An antibody Fv against an excisionase-like protein

A surface that mixes exposed hydrocarbon, charged groups and open loop backbone poses an awkward chemical problem: a binder has to cover the greasy parts without burying polar groups that then have no partner. The target here, an excisionase-like domain-containing protein from Burkholderiaceae, offered such a surface, and the binder was an antibody Fv. All the structures and binding effects described came from a structure prediction model, and none from a laboratory test.

Target sequence: MKIKLGDWLAREFQPPPAIRTARRWIKAGKIYPPAVKIGISYYVEEGAIFQGAIARPRLAERIPK

Starting Fv: VH: QVQLVQSGAEVKKPGSSVKVSCKASGGTFSNSGISWVRQAPGQGLEWMGWIFPYNGNTNYAQKFQGRVIITADESSNTAYMELNSLKSEDTAVYYCAKNNGASDPEVNVYMRRPLEIWGQGTMVTVSS VL: DIVLTQTPLSLPVSLGDQASISCRSSQSVETSNGINFLHWYLQKPGQSPKLLIYKVSFRASGVPDRFSGSGSGTDFTLKISRVEAEDLGVYFCSQNLDIPRVTFGAGTKLELK

Modelled complex:
Amino acid sequence: MKIKLGDWLAREFQPPPAIRTARRWIKAGKIYPPAVKIGISYYVEEGAIFQGAIARPRLAERIPK
Amino acid sequence: QVQLVQSGAEVKKPGSSVKVSCKASGGTFSNSGISWVRQAPGQGLEWMGWIFPYNGNTNYAQKFQGRVIITADESSNTAYMELNSLKSEDTAVYYCAKNNGASDPEVNVYMRRPLEIWGQGTMVTVSS
Amino acid sequence: DIVLTQTPLSLPVSLGDQASISCRSSQSVETSNGINFLHWYLQKPGQSPKLLIYKVSFRASGVPDRFSGSGSGTDFTLKISRVEAEDLGVYFCSQNLDIPRVTFGAGTKLELK
């Protein structure tokens, strides 16, 4: 069963991310099964997961600012 | 499919410490949290604490605060739970467990999922 | 901490019976958007716990449809429509409303009469 992206985000995350963050995840292929776009809205399977690899910052980026 | 494999059984004396390892295979666990849960013989399950290996953040149950140290080594895909000042009441099977989703710490967002993948358990016996 | 109280603690059954297990929480496990973070596990003898039901009513992968969950707020139920031998063991409810913290009920042992 597919639900709107915004509803899925509110259900599955603490805190819910901004819609544009989730759209970046979709574009990067980090949601499985993949979201579908119907009209102007994205829909995801109710049981979808965020499974994108989180890149470890490169050594230079891990040095304190 | 990720599997969690734990170190072998241990027998300890009161007042000593134990360090149990939990290695992920078939994937990485750095993008989701690892919890430690124990079960005394004939008893229920008790959550001890958690680590998010990506950034090393920990959260401990109040009962274990000050006695438990949970760490992770991303390079070896291994989490560790160290329990200090052991008492006979600490005799239990110790499990590591994780969810099946990921989180995005760069935007401080964590996916809410139950503990879905469990290690085989490590028996720790504390006896004089 | 949110305390989960399971009843009964022991549930003797015959194979083919319907079984029902209650879990009551000391506080609501419901978010402001109506989602209840209440889950059920089965632990068979000598095994690690295995997830059966998450968020009240969603069956985990491979869990037969004879398992069903219901409830909201503080009062939750797991039902098994026809108990099979492979269903015997200890059932735990669990909550993780305030991640990463987790609490468990004391367990219900489903055993043959």

Numbering runs sequentially along each chain rather than following an antibody scheme. Antibody residues are labelled heavy-chain or light-chain, and all others belong to the target. Each candidate was made from, and compared with, the best design so far, called the parent. The first parent was the starting Fv, which the model could not place reliably on the target.

Light-chain N96D, in CDR-L3, left the Fv about as likely to bind, by the model. The new carboxylate found no consistent partner on the target, so the added charge apparently had nothing to act on. The parent stayed.

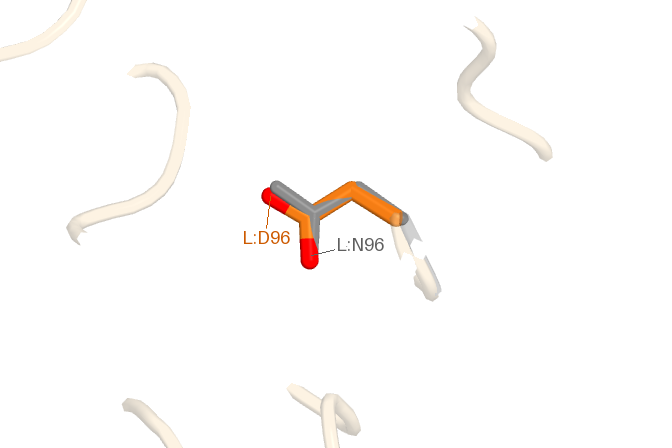
Light-chain N96D, with the old binder overlaid on the new pose and no target residue near enough to draw; close-ups show the old side chain in gray, the new in orange and target residues in blue. Dashes in these pictures mark polar contacts in a single prediction; some don't hold up in repeat predictions, and the text doesn't count them.

Heavy-chain S103I, D104T and R112T, made together in CDR-H3, did not change the predicted chance of binding appreciably. The replacements removed two charges and added β-branched side chains, but the placement remained too uncertain for contacts to be read. None was kept.

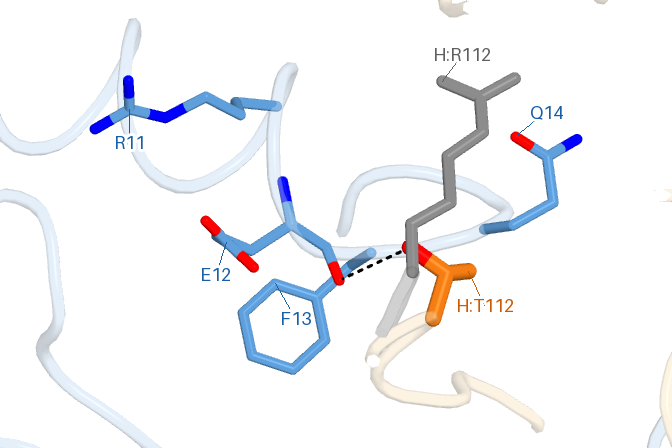
Heavy-chain R112T, with target Arg11, Glu12, Phe13 and Gln14.

Heavy-chain Y110F, also in CDR-H3, made binding more likely, by the model. The Fv now took a defined pose, in which heavy-chain Phe110 formed a main-chain hydrogen bond with the backbone of Gln14, in a target loop. Either side chain would allow such a bond, so the contact did not explain why removing the hydroxyl helped. This candidate became the parent.

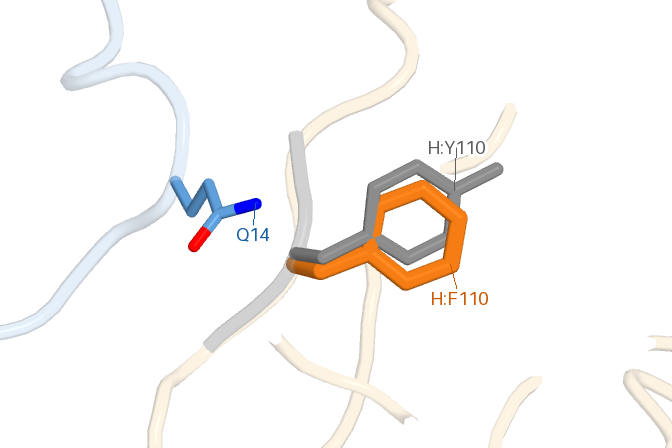
Heavy-chain Y110F beside target Gln14.

With light-chain N33M, in CDR-L1, the model found binding neither more nor less likely. The asparagine had hydrogen-bonded to the backbone of Ala10, in a target helix, and methionine lay against that residue instead. A polar contact seemed to have been traded for a nonpolar one of similar worth, and the parent was retained.

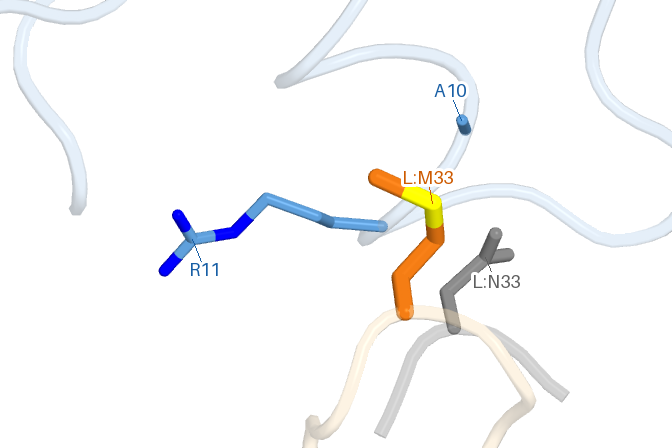
Light-chain N33M near target Ala10 and Arg11.

Light-chain I99L, in CDR-L3, gave a candidate that the model judged less likely to bind. Isoleucine had rested against Gln14, whereas with leucine there was no longer a dependable pose. The two are isomers, which suggested that shape mattered here beyond hydrophobicity. The isoleucine stayed.

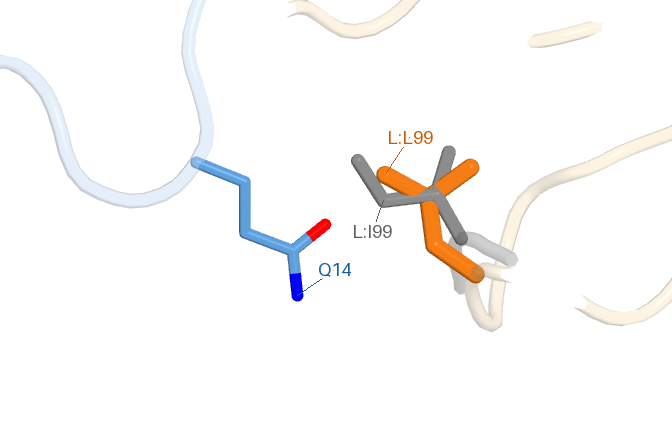
Light-chain I99L next to target Gln14.

Heavy-chain R113K, combined with light-chain I35F and F37Y, lowered the modelled likelihood of binding. In CDR-H3, the arginine had lain against Ile49, which lysine only grazed. In CDR-L1, phenylalanine at 35 preserved the contact with Arg11, and tyrosine at 37 turned a faint contact into a hydrogen bond to that residue's backbone. Light-chain Lys55, however, came close to the like charge of Arg11. Weaker packing or repulsion may have outweighed the new bond, but no single replacement could be blamed, and all were dropped.

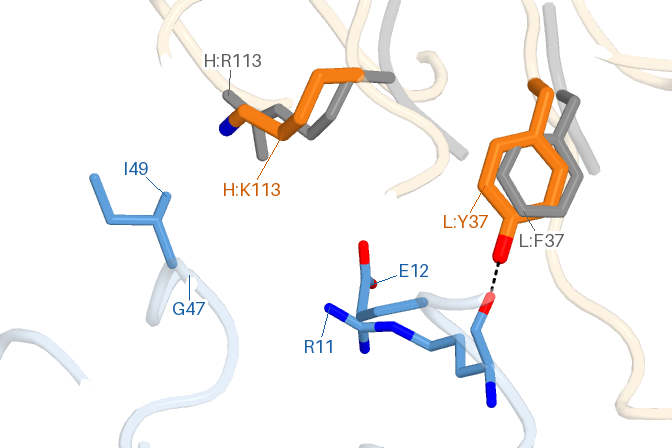
Heavy-chain R113K and light-chain F37Y, with target Arg11, Glu12, Gly47 and Ile49.

After heavy-chain D104G, the Fv was less likely to bind, by the model. The aspartate had hydrogen-bonded to Trp25 and nestled against both that ring and Phe50. Glycine made only glancing contact with these and Ile54, although heavy-chain Phe52 now reached Ile54. Losing the side chain probably left the aromatic patch less covered and may have loosened CDR-H3. The parent stood.

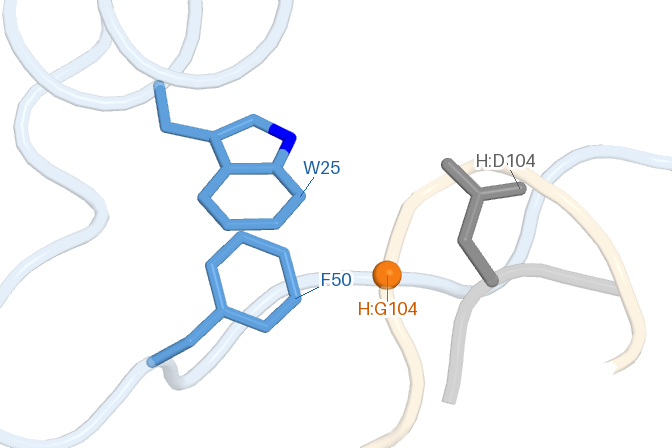
Heavy-chain D104G, old binder overlaid on the new pose, with target Trp25 and Phe50.

Heavy-chain V107T, further along CDR-H3, reduced the predicted chance of binding. Valine had sat against Thr21 in a target helix, while threonine merely brushed Thr21 and Trp25. Since threonine puts a hydroxyl in place of a methyl on nearly the same shape, the position appeared to prefer hydrocarbon. The replacement was discarded.

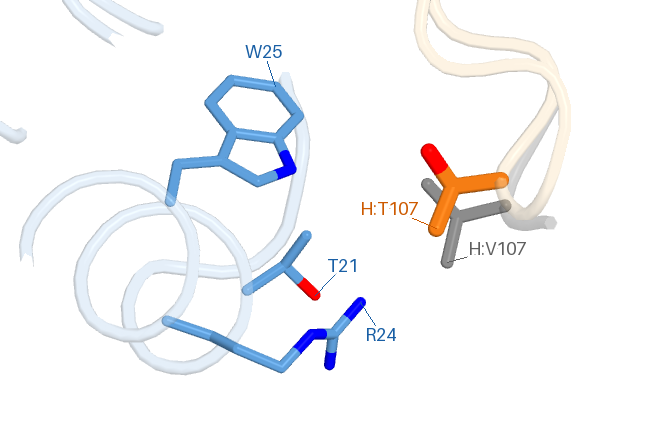
Heavy-chain V107T facing target Thr21, Arg24 and Trp25.

The model rated heavy-chain S32Y, in CDR-H1, more likely to bind. Serine had made no lasting contact, whereas the longer tyrosine just reached Gln51 and Gly52. The ring may have extended the edge of the interface, though so light a contact was thin evidence. It was carried forward alongside heavy-chain Y110F.

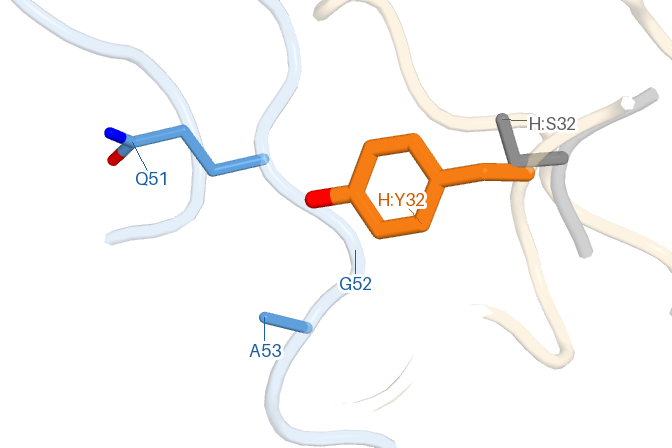
Heavy-chain S32Y, with target Gln51, Gly52 and Ala53.

Heavy-chain N31D, N100P and F110Y together were less likely to bind, by the model. In CDR-H1, aspartate at 31 exchanged a hydrogen bond to the Gly52 backbone for one to the Ile54 backbone, and leaned on Ala53. In CDR-H3, proline at 100 settled against Ile49, where asparagine had only skimmed Ile49 and Phe50. Tyrosine at 110 lost the main-chain bond to Gln14, keeping faint contact with Glu12 through Gln14. That loss could have contributed, but the replacements could not be separated, and the parent remained.

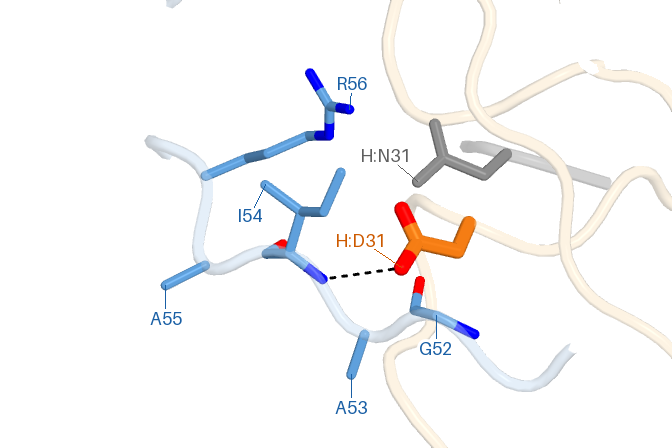
Heavy-chain N31D beside target Gly52, Ala53, Ile54, Ala55 and Arg56.

Light-chain I99V made the Fv less likely to bind in the prediction. A backbone hydrogen bond to Gln14 took the place of isoleucine's packing there, and heavy-chain Asn31 lost its bond to Gly52. With leucine also disfavored, the position seemed to need both the length and the branching of isoleucine, which was kept.

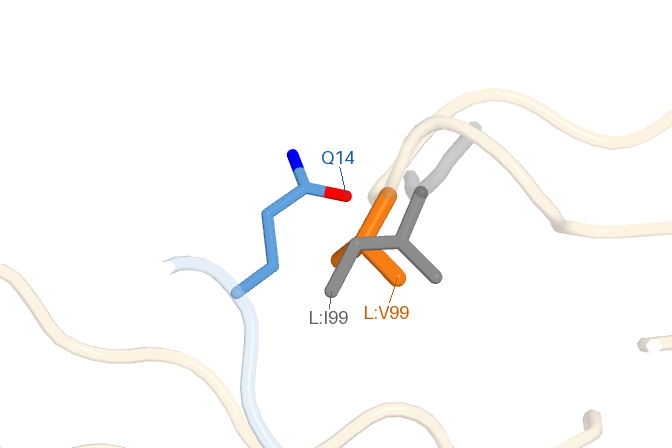
Light-chain I99V with target Gln14.

For heavy-chain Y32V, the computed likelihood of binding fell. Valine, like the original serine, made no steady contact, and the light touch on Gln51 and Gly52 disappeared. This supported the inference that reach was what tyrosine supplied, and it stayed in the parent.

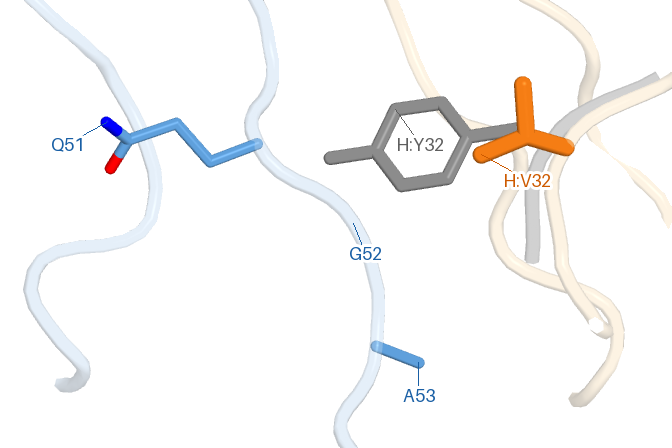
Heavy-chain Y32V near target Gln51, Gly52 and Ala53.

Heavy-chain S103Y was about as likely to bind as its parent, by the model. Serine had grazed Phe50, and tyrosine only added a similar touch on Ile54, but the pose moved. Heavy-chain Arg113 gained a salt bridge and light-chain Tyr54 a hydrogen bond, both to Glu12, and heavy-chain Asn100 closed on Ile49. Meanwhile heavy-chain Asn31, Phe110 and Met111 lost their respective interactions with Gly52, Gln14 and Trp8. Gains and losses apparently cancelled, and the replacement was not adopted.

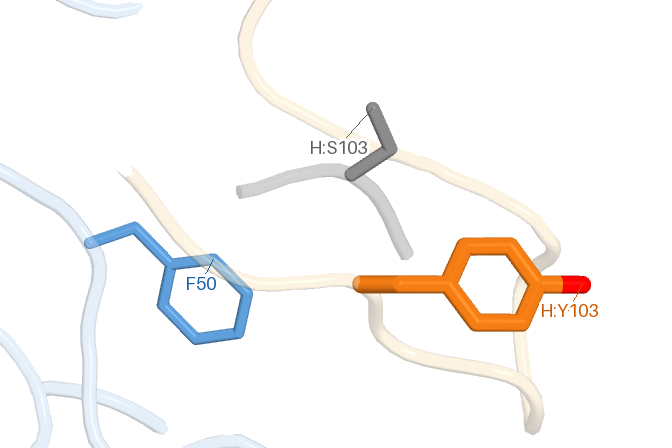
Heavy-chain S103Y beside target Phe50.

Heavy-chain R112H left the Fv far less likely to bind, by the model. Arginine had paired its backbone with that of Glu12, lain along Glu12 and Gln14, and hydrogen-bonded to Gln14. Histidine kept the backbone pairing and contacted Phe13 and Gln14, but lost the bond to Gln14. The pose shifted, costing heavy-chain Asp104 its packing with Trp25, heavy-chain Met111 its contact with Trp8, and light-chain Asn33 its bond to Ala10. A salt bridge from heavy-chain Arg113 to Glu12 and a bond from light-chain Lys55 to the Arg11 backbone did not compensate. Arginine's long stem and polar tip probably helped fix this pose, and it was retained.

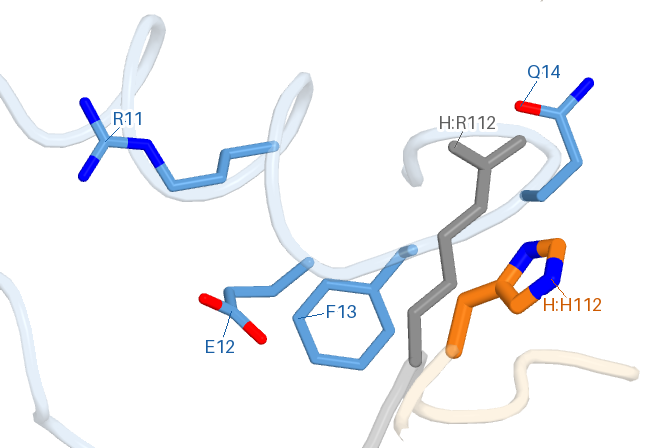
Heavy-chain R112H against target Arg11, Glu12, Phe13 and Gln14.

Binding became less likely, in the model's estimate, with heavy-chain N31S. The asparagine's hydrogen bond to the Gly52 backbone gave way to a slight contact with Ala53. Serine was presumably too short to make that bond in this pose, and the parent was unchanged.

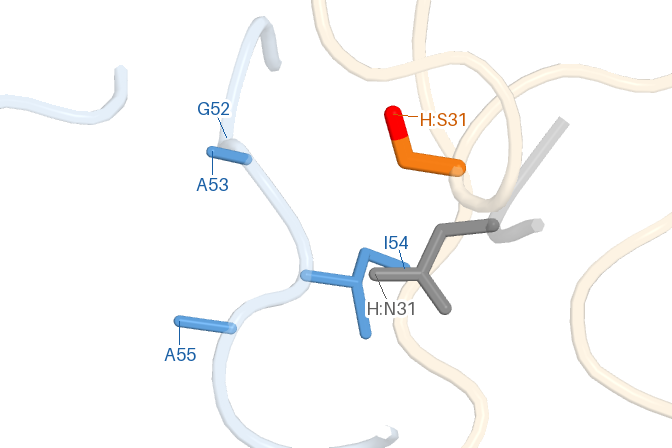
Heavy-chain N31S, with target Gly52, Ala53, Ile54 and Ala55.

Heavy-chain D104N, F110Y and M111S, introduced together, raised the predicted likelihood of binding. Asparagine at 104 still lay against Trp25 and Phe50, without the hydrogen bond, and tyrosine at 110 kept the main-chain bond to Gln14, showing that phenylalanine was not required for it. Methionine at 111 had contacted Trp8, Glu12, Phe13, Ile49 and Phe50, whereas serine only brushed Glu12 and Phe13.

The pose shifted, and heavy-chain Arg113 now lay against Glu12, formed a salt bridge with it and hydrogen-bonded to the Ala48 backbone. Light-chain Lys55 gave up its own salt bridge to Glu12, while heavy-chain Asn31 and light-chain Asn33 lost their bonds to Gly52 and Ala10. The smaller serine may have let the loop reseat, but the gain belonged to the set as a whole, which became the parent.

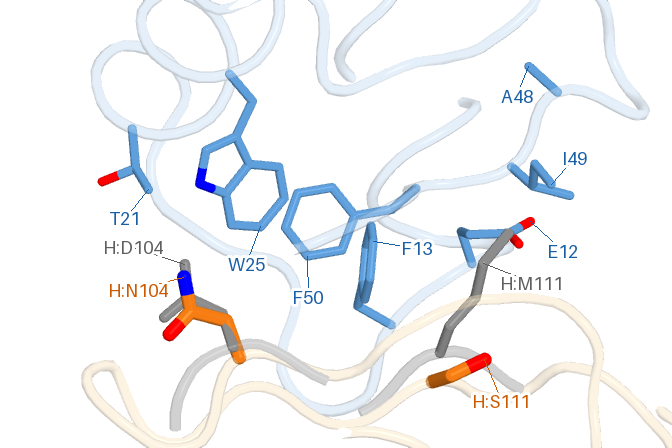
Heavy-chain M111S and D104N among target Glu12, Phe13, Thr21, Trp25, Ala48, Ile49 and Phe50.

With heavy-chain V107L, the candidate was more likely to bind, by the model. Valine had no persistent contact in the shifted pose, and the longer leucine just reached Thr21 and Trp25. That fitted the preference for hydrocarbon suggested by threonine. Yet heavy-chain Asn104 lost its packing with Trp25 and Phe50, as did light-chain Ile35 with Ala10, so contacts explained the gain only partly. Leucine was carried forward.

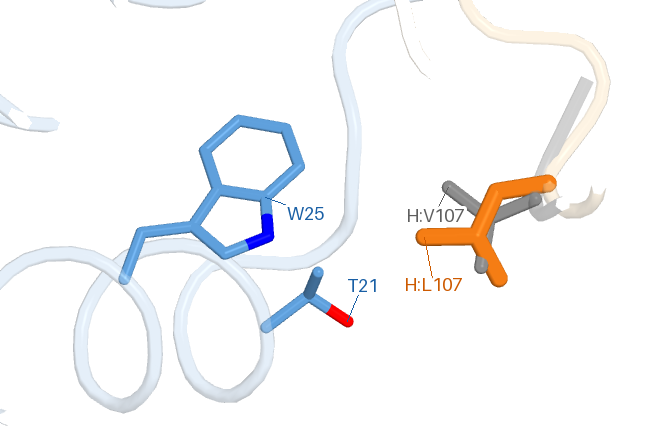
Heavy-chain V107L, old binder overlaid on the new pose, with target Thr21 and Trp25.

Heavy-chain N100P on its own made binding far less likely, by the model. Both side chains only skimmed Ile49, and heavy-chain Arg113 even gained a bond to the Gly47 backbone, so the contacts did not account for the drop. Proline lacks an amide hydrogen and restricts the backbone, and may have strained the base of CDR-H3, consistent with the earlier unfavorable combination containing it. It was rejected.

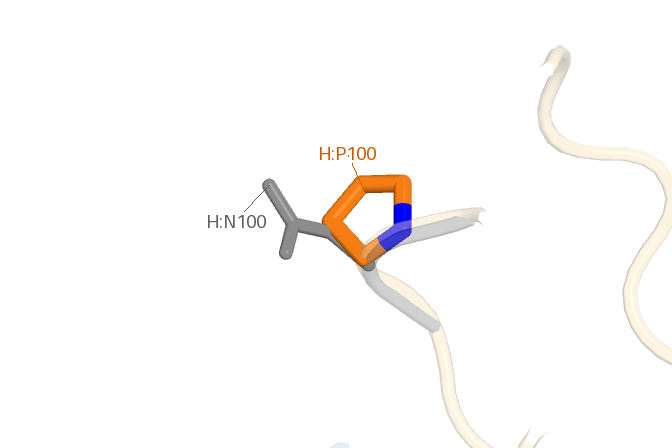
Heavy-chain N100P, old binder overlaid on the new pose, with no target residue close enough to show.

The best design overall was therefore the candidate that introduced heavy-chain V107L. It differed from the start by heavy-chain S32Y, D104N, V107L and M111S, with position 110 back to tyrosine and the light chain unchanged. By the model it was far more likely to bind than the starting Fv, although confidence in its interface was only moderate.

Final Fv: VH: QVQLVQSGAEVKKPGSSVKVSCKASGGTFSNYGISWVRQAPGQGLEWMGWIFPYNGNTNYAQKFQGRVIITADESSNTAYMELNSLKSEDTAVYYCAKNNGASNPELNVYSRRPLEIWGQGTMVTVSS VL: DIVLTQTPLSLPVSLGDQASISCRSSQSVETSNGINFLHWYLQKPGQSPKLLIYKVSFRASGVPDRFSGSGSGTDFTLKISRVEAEDLGVYFCSQNLDIPRVTFGAGTKLELK

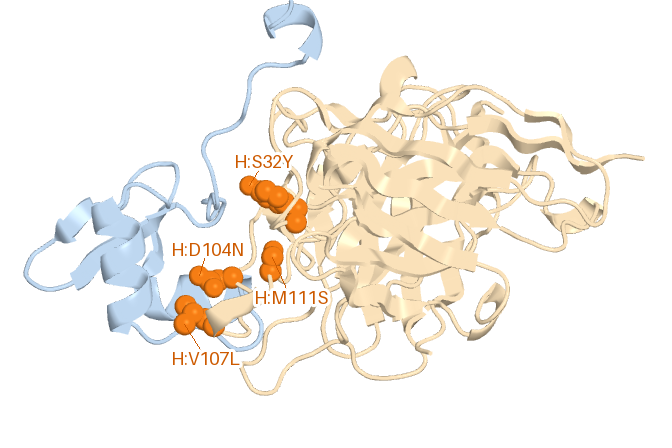
The whole final complex, with the target pale blue, the binder pale orange and side chains that differ from the start as orange spheres.

The predictions favored a CDR-H3 that paired with exposed target backbone: heavy-chain Ala102 with Phe50, heavy-chain Tyr110 with Gln14 and heavy-chain Arg112 with Glu12. They favored arginine at heavy-chain 112, lying along Glu12 through Gln14 and bonding to Gln14, and retained it at heavy-chain 113, which met Glu12, Ala48 and Ile49. Heavy-chain Val109 covered Phe13 and Pro17. On the light chain, Ile99 fitted against Gln14 and Ile35 against Arg11, while Tyr54, Lys55 and Phe58 gathered around Glu46, the last also contacting Met1. Apart from light-chain Ile99, these light-chain positions were not tested singly, and light-chain Lys55 remained close to the like charge of Arg11.

At the edges, the predictions preferred a long ring at heavy-chain 32 and a nonpolar side chain with leucine's reach at heavy-chain 107, while either aromatic could serve at heavy-chain 110, depending on its neighbors. They disfavored proline at heavy-chain 100 and histidine at heavy-chain 112 most strongly. In the parents tested, they also disfavored serine at heavy-chain 31, valine at heavy-chain 32, glycine at heavy-chain 104, threonine at heavy-chain 107, and even the conservative leucine or valine at light-chain 99.